# Point mutations in a minibinder against putative glycerol kinase 5

The target was putative glycerol kinase 5 from Clupeocephala, possibly a single domain of it.

Target sequence: MGTPRNGFSKRETFILSVDVGTTSIRCHVYDKSARIRGSCSTKVSLLYPQPGYVEIDPEDLWKGFVTVVKGAVQDSGLQMCQMESLGISTQRATFITWDRNTGKPFHNFITWQDLRAAELARSWNRSCAMKTVHGVMKMLHFLTRQKRFLAASLVVFTTQHVSLRLVWALNNIPQLRQAVEDGSCYFGTIDTWLLYKLTKGGYFIMK

Starting binder (76 residues): EEFGKLTLKEAFDDDEDYDDVIVKYDKDTNIVYVIGYNAETGKYKTYKYKVDKNKIFFVRVKAKGRTLIFIFFPNV

Computed backbone of the complex, before any changes:
Amino acid sequence: MGTPRNGFSKRETFILSVDVGTTSIRCHVYDKSARIRGSCSTKVSLLYPQPGYVEIDPEDLWKGFVTVVKGAVQDSGLQMCQMESLGISTQRATFITWDRNTGKPFHNFITWQDLRAAELARSWNRSCAMKTVHGVMKMLHFLTRQKRFLAASLVVFTTQHVSLRLVWALNNIPQLRQAVEDGSCYFGTIDTWLLYKLTKGGYFIMK
Amino acid sequence: EEFGKLTLKEAFDDDEDYDDVIVKYDKDTNIVYVIGYNAETGKYKTYKYKVDKNKIFFVRVKAKGRTLIFIFFPNV
Repeated sequence: MGTPRNGFSKRETFILSVDVGTTSIRCHVYDKSARIRGSCSTKVSLLYPQPGYVEIDPEDLWKGFVTVVKGAVQDSGLQMCQMESLGISTQRATFITWDRNTGKPFHNFITWQDLRAAELARSWNRSCAMKTVHGVMKMLHFLTRQKRFLAASLVVFTTQHVSLRLVWALNNIPQLRQAVEDGSCYFGTIDTWLLYKLTKGGYFIMK
Repeated sequence: EEFGKLTLKEAFDDDEDYDDVIVKYDKDTNIVYVIGYNAETGKYKTYKYKVDKNKIFFVRVKAKGRTLIFIFFPNV
């Protein structure tokens, strides 16, 4: 391993790591030896607006993210400009939609724990003959490629699948349905929302 | 705020779900390496991307049942 480059001031740089979990957001500042120089965590407030519903306020999540990043850097005694990279680990099945023109969400994050689509999933299973055979064939192909998913997860797959919760949102939120028809709807999981907020709307990936 | 005027460029976005991943940015060559491991095949896939050293960029990868984002600040 070589020494630092000649002729330059050798500033040590650090790594921010944020874990966006189900109940907390945790941030660590790591040095190059993987030692923690600072830490901060805050709780994620889960909202239960109805039985079986589990939501997260997207602005609360953003504020918590900012809080732990700033708090961990402050705890470390280092400066934000010394951070060479930021790693973010997020859950995958929690989604939100928002208006691309205003940046305002149409609903709170609907989490992977949320069961609101359970009746839709059961209805879908009972009425698959009413839907296109094409869609059912594509779903079976996907499931057979994921065979540990197939046997144990038909019920869990349907309730935890973002697509069914998204269908619920389209059926129950008229402003969202209108925005999708108008092409003004952004969709994202937690990672996409955080990137959108980090760039103040300069970045979006449609899933 | 410190992130409010960032311009982010996506360097890598792969839909494959890896069991483990390594992401490394080489400041000397401005190449980002993404190495994904698939336990079912026992194979590694290595991706190399040349990035603009004057722009903040990120890598997004799916691994270990999570979405991982690595944002690099090349001028730090």

All structures and binding changes described here were computational predictions, not measurements.

(1) The first mutant, p.Lys5Gly, removed a side chain from the binder's N-terminal loop, where Lys5 had no stable target contact. Carrying it, the binder was predicted to be stronger than the starting design. Gly5 formed no stable contact either, and binder Phe73 left target Leu86, so the contacts did not explain the gain. Glycine may have let the loop bend more freely. The mutation was kept.

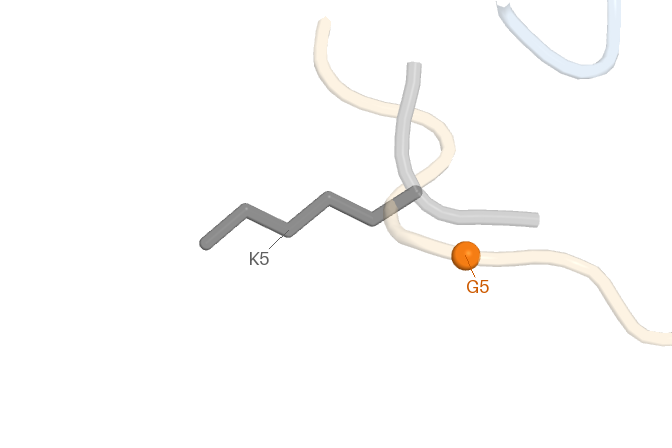
Binder p.Lys5Gly, with the old side chain gray and the new residue orange; target residues, blue in these close-ups, are too distant to appear. The close-ups each come from a single predicted structure, whose polar contacts are dashed; some don't hold up in repeat predictions, and the text doesn't count them.

(2) In p.Gly65Glu, an acid replaced a binder loop glycine that grazed target Arg92. Compared with the best design so far, this produced much looser predicted binding. Glu65 only brushed target Thr90, Gln91 and Arg92, without a salt bridge. The binder shifted, and its Phe3, Leu8 and Phe58 left target Leu198, Thr199 and Tyr203, respectively. The loop may have needed a backbone shape that glycine adopts easily.

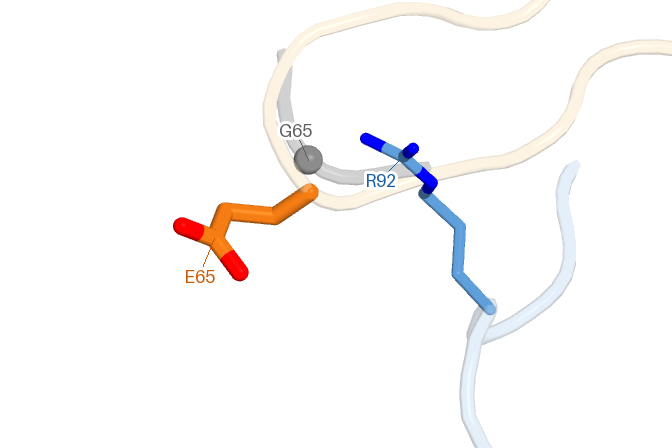
Binder p.Gly65Glu beside target Arg92.

(3) The mutation p.Glu1Asp shortened the binder's first side chain, which had no persistent target contact in the best design so far. This variant probably bound the target better, according to the prediction. Asp1 retained the negative charge and likewise had no lasting partner, leaving the gain unexplained. It was carried forward with Gly5.

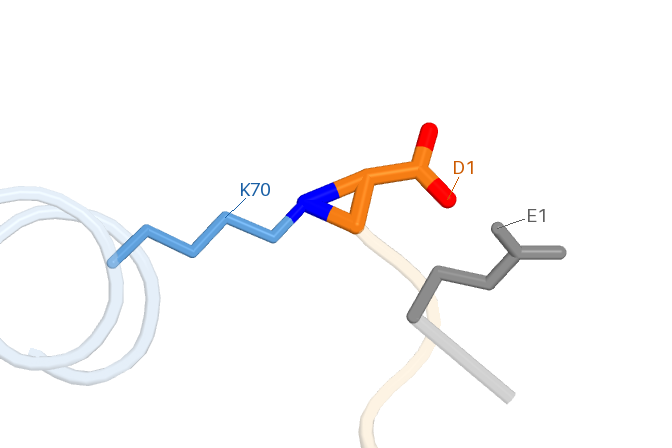
Binder p.Glu1Asp and target Lys70, with the old binder superposed on the new pose.

(4) Next, p.Glu2Asp shortened the neighboring binder acid, which formed a salt bridge with target Lys200. The predicted verdict was a gain. Asp2 lost that bridge, but binder Glu10 formed one with target Lys207, which also came near the like charge of binder Arg60. Releasing Lys200 may have let the loop settle more favorably. Asp2 joined Asp1 and Gly5 in the best design so far.

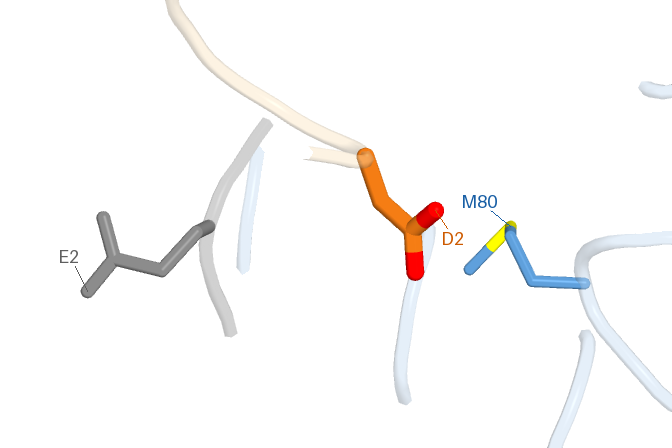
Binder p.Glu2Asp and target Met80, with the old binder superposed on the new pose.

(5) The mutation p.Phe73Leu altered a binder residue just beyond the sixth strand that lay against target Glu84 and Ser85 and shared a backbone hydrogen bond with Glu84. The variant's modelled grip was far looser than before. Leu73 kept the Glu84 contacts but lost Ser85, suggesting that the broader ring covered this surface better. Binder Gly5 and Leu6 also lost backbone hydrogen bonds to target Leu198 that were present in the best design so far.

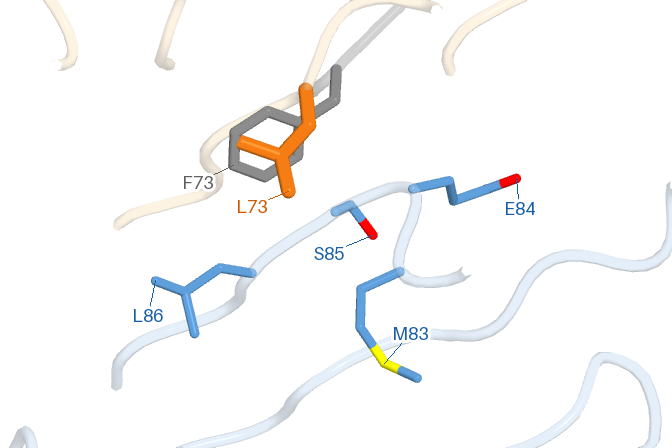
Binder p.Phe73Leu with target Met83, Glu84, Ser85 and Leu86.

(6) In the binder's sixth strand, p.Thr67Lys replaced a residue that hydrogen-bonded through its backbone to target Thr90 and rested on Asp191. Taken alone, this variant was expected to bind far less tightly than the best design so far. Lys67 kept those contacts and reached target Arg92, but formed no salt bridge with Asp191, and the bonds to target Leu198 disappeared. A long cation beside an arginine plausibly suited the site less than a compact, strand-favoring threonine.

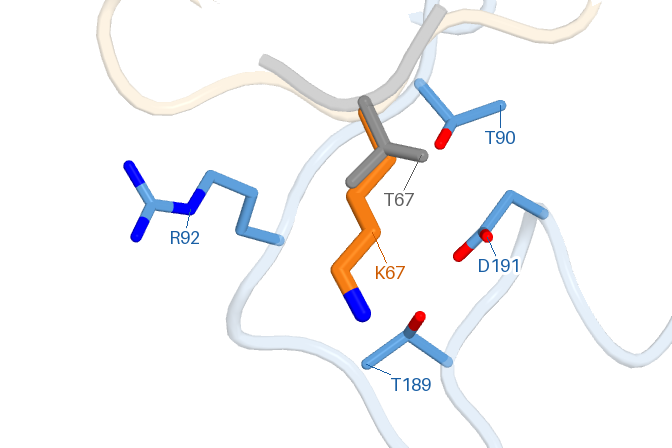
Binder p.Thr67Lys with target Thr90, Arg92, Thr189 and Asp191.

(7) The mutation p.Gly5Lys restored the binder's original residue where the glycine backbone now bonded to target Leu198. With it, the binder was predicted to be much weaker than the best design so far. Lys5 found no stable partner, the pose moved, and binder Leu6 also detached from Leu198. This supported the idea that glycine let the loop approach the target helix.

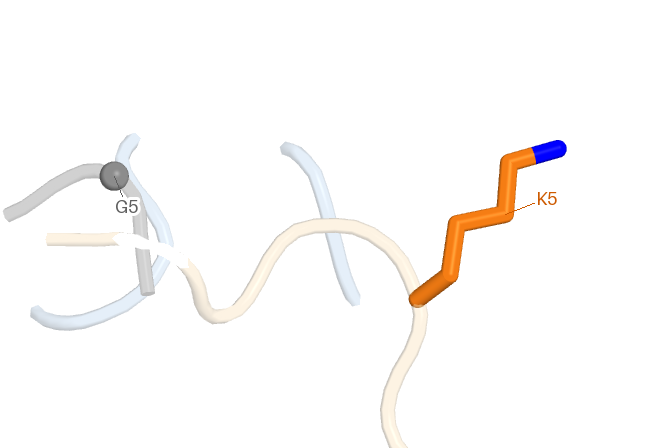
Binder p.Gly5Lys, with the old binder superposed on the new pose and no target residue near enough to draw.

(8) In p.Ile71Asn, an amide replaced a binder strand residue that met target Leu86 through both its side chain and a backbone hydrogen bond. This produced far looser computed binding than the best design so far. Asn71 kept the backbone bond but exchanged the Leu86 packing for packing and a hydrogen bond with target Tyr203, and the binder shifted. The new polar contact apparently could not repay the lost hydrophobic one.

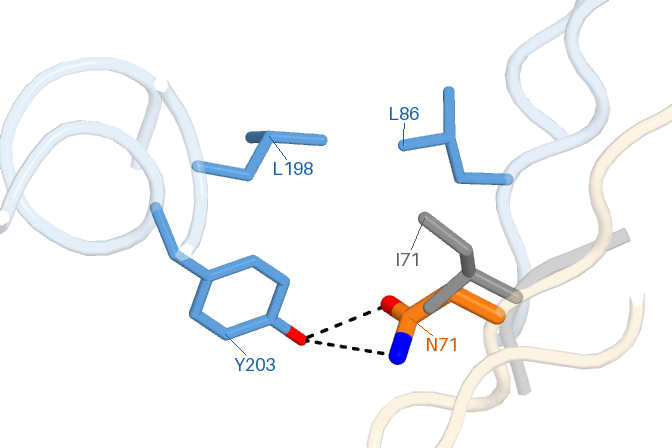
Binder p.Ile71Asn with target Leu86, Leu198 and Tyr203.

(9) The mutation p.Phe70Ser removed a ring from the same binder strand, where it only skimmed target Leu86 and Gly87. This variant probably bound much worse, by the prediction. Ser70 made the same faint contacts, yet the pose changed and the bonds to target Leu198 were lost. Direct contacts did not explain this; the ring may have supported the binder's own fold.

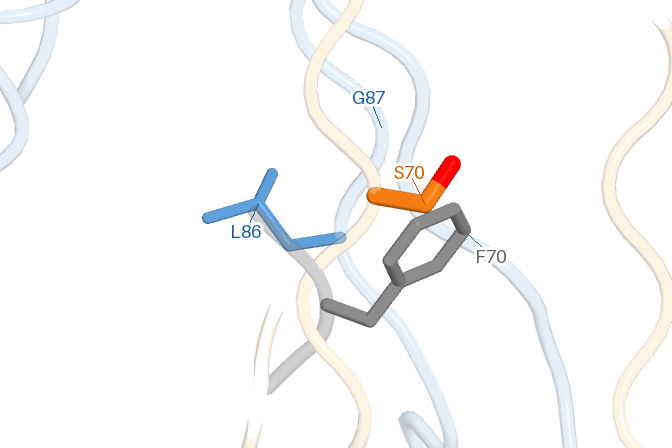
Binder p.Phe70Ser with target Leu86 and Gly87.

(10) In the binder's fifth strand, p.Lys62Ile removed a positive charge from a residue lying against target Arg92. The computed verdict was a large loss. Ile62 still touched Arg92, but the binder moved and its N-terminal loop lost contacts with target Val69 and Leu198. Removing a like charge might have helped, so lysine's length or flexibility perhaps mattered more.

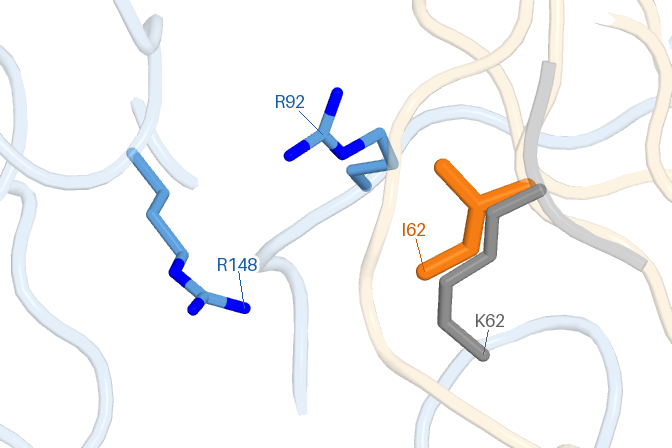
Binder p.Lys62Ile with target Arg92 and Arg148.

(11) The mutation p.Phe3Tyr added a hydroxyl to a binder ring nestled against target Val66, Val69, Lys70 and Met80. The predicted grip was much looser than before. Tyr3 left that patch for target Thr199, the pose shifted, and the bonds to target Leu198 broke. The largely nonpolar patch probably accommodated a hydroxyl poorly.

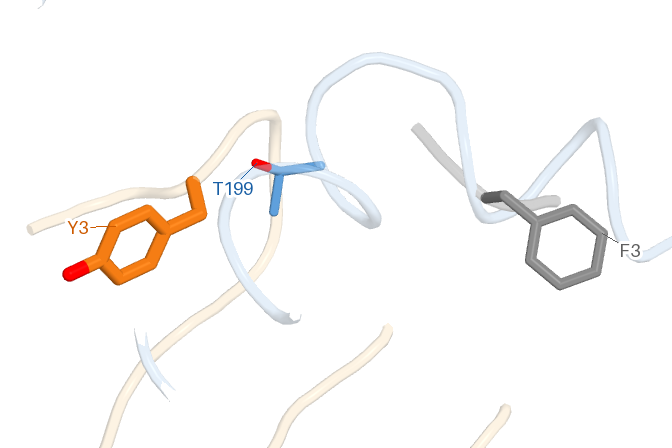
Binder p.Phe3Tyr and target Thr199, with the old binder superposed on the new pose.

(12) In p.Thr29Asp, a charge was introduced at a binder loop position with no stable target contact. On its own, this variant was expected to bind about as tightly as the best design so far. Asp29 also stayed clear of the target, consistent with a tolerant position outside the interface. It was not kept.

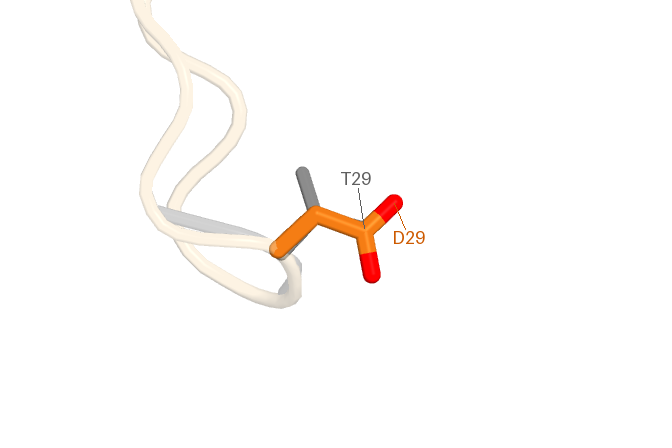
Binder p.Thr29Asp, with no target residue within drawing range.

(13) The mutation p.Ala63Gly removed a methyl group from the binder's fifth strand, where it lightly touched target Arg92. Carrying it, the binder was predicted to be far weaker than the best design so far. Gly63 gained a backbone hydrogen bond to Arg92, but the pose moved and the bonds to target Leu198 were lost. Glycine may have made the strand too flexible.

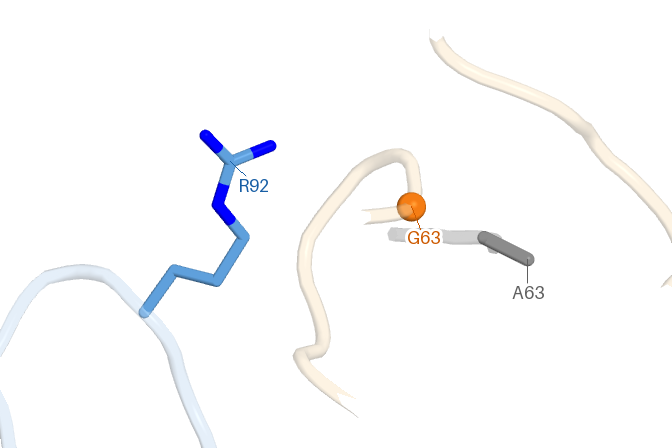
Binder p.Ala63Gly beside target Arg92.

(14) In p.Phe3Met, a flexible chain replaced the binder ring that contacted target Val66, Val69, Lys70 and Met80. Relative to the best design so far, this produced looser predicted binding, though by less than tyrosine had. Met3 held no stable contact, and the bridge from binder Glu10 to target Lys207 disappeared. Together, the two substitutions suggested that the patch needed a ring that was both rigid and nonpolar.

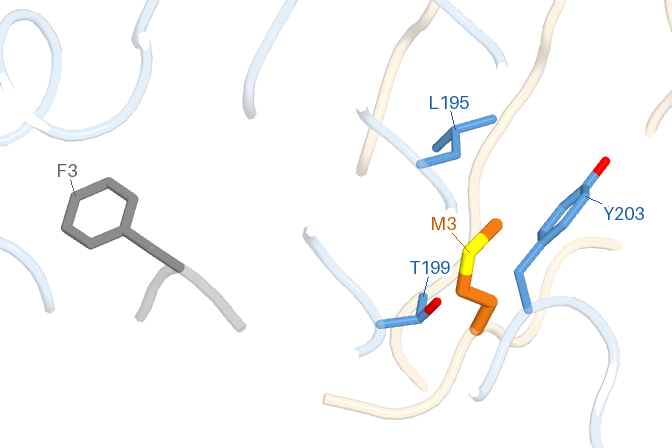
Binder p.Phe3Met with target Leu195, Thr199 and Tyr203, the old binder superposed on the new pose.

(15) The mutation p.Ala63Arg placed a long cation where the binder's alanine grazed target Arg92. The prediction was that this variant probably bound far worse. Arg63 found no stable partner, binder Lys62 sat close to the like charge of Arg92, and the bonds to target Leu198 were again lost. Given the glycine result, the position seemed to favor a small, neutral side chain that still restrained the backbone.

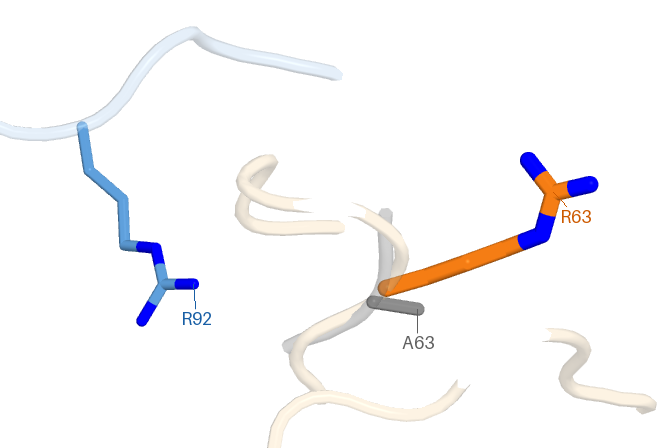
Binder p.Ala63Arg beside target Arg92.

(16) The mutation p.Gly4Phe added a ring to the binder's N-terminal loop, where glycine brushed target Lys197, Leu198 and Lys200. The predicted verdict was neutral. Phe4 settled against target Trp62, Val66 and Lys200, but the added packing may have been offset by lost loop flexibility. It was not kept.

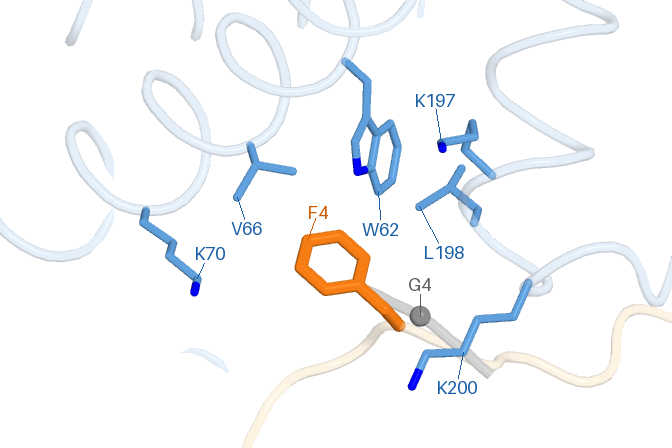
Binder p.Gly4Phe with target Trp62, Val66, Lys70, Lys197, Leu198 and Lys200.

The best design overall was the fourth mutant, combining p.Glu1Asp, p.Glu2Asp and p.Lys5Gly. It had a confidently modelled interface and was predicted to bind far better than the starting design.

Final binder: DDFGGLTLKEAFDDDEDYDDVIVKYDKDTNIVYVIGYNAETGKYKTYKYKVDKNKIFFVRVKAKGRTLIFIFFPNV

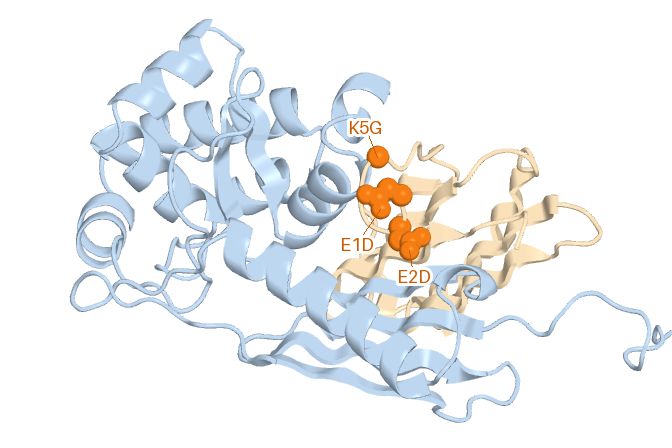
The final complex, with the target pale blue, the binder pale orange and the positions changed from the start as orange spheres.

The predictions favored a binder that held this target in two ways. The first was strand pairing, with the backbones of binder Thr67, Ile69, Ile71 and Phe73 bonded to target Thr90, Ile88, Leu86 and Glu84, respectively. This segment preferred compact threonine at 67, a hydrophobic side chain at 71, and rings at 70 and 73. Nearby, binder Arg66, Arg60 and Asp17 formed salt bridges with target Asp19, Asp191 and Arg92, and binder Phe58 covered target Leu195 and Tyr203, although these positions were never varied.

The second was the binder's N-terminal loop. Here the predictions favored aspartate over glutamate at 1 and 2, phenylalanine at 3 for the patch around target Val66, Val69 and Met80, and glycine at 5, whose backbone joined that of Leu6 in bonding to target Leu198. Those bonds vanished in many of the mutants predicted to be much weaker, even when the mutation was distant in sequence.

Near target Arg92, the predictions favored retaining binder Lys62, Ala63 and Gly65, and avoiding added positive charge at 63 or 67. They also disfavored trading nonpolar packing for polar groups at 3 or 71. New contacts alone did not ensure better predicted binding.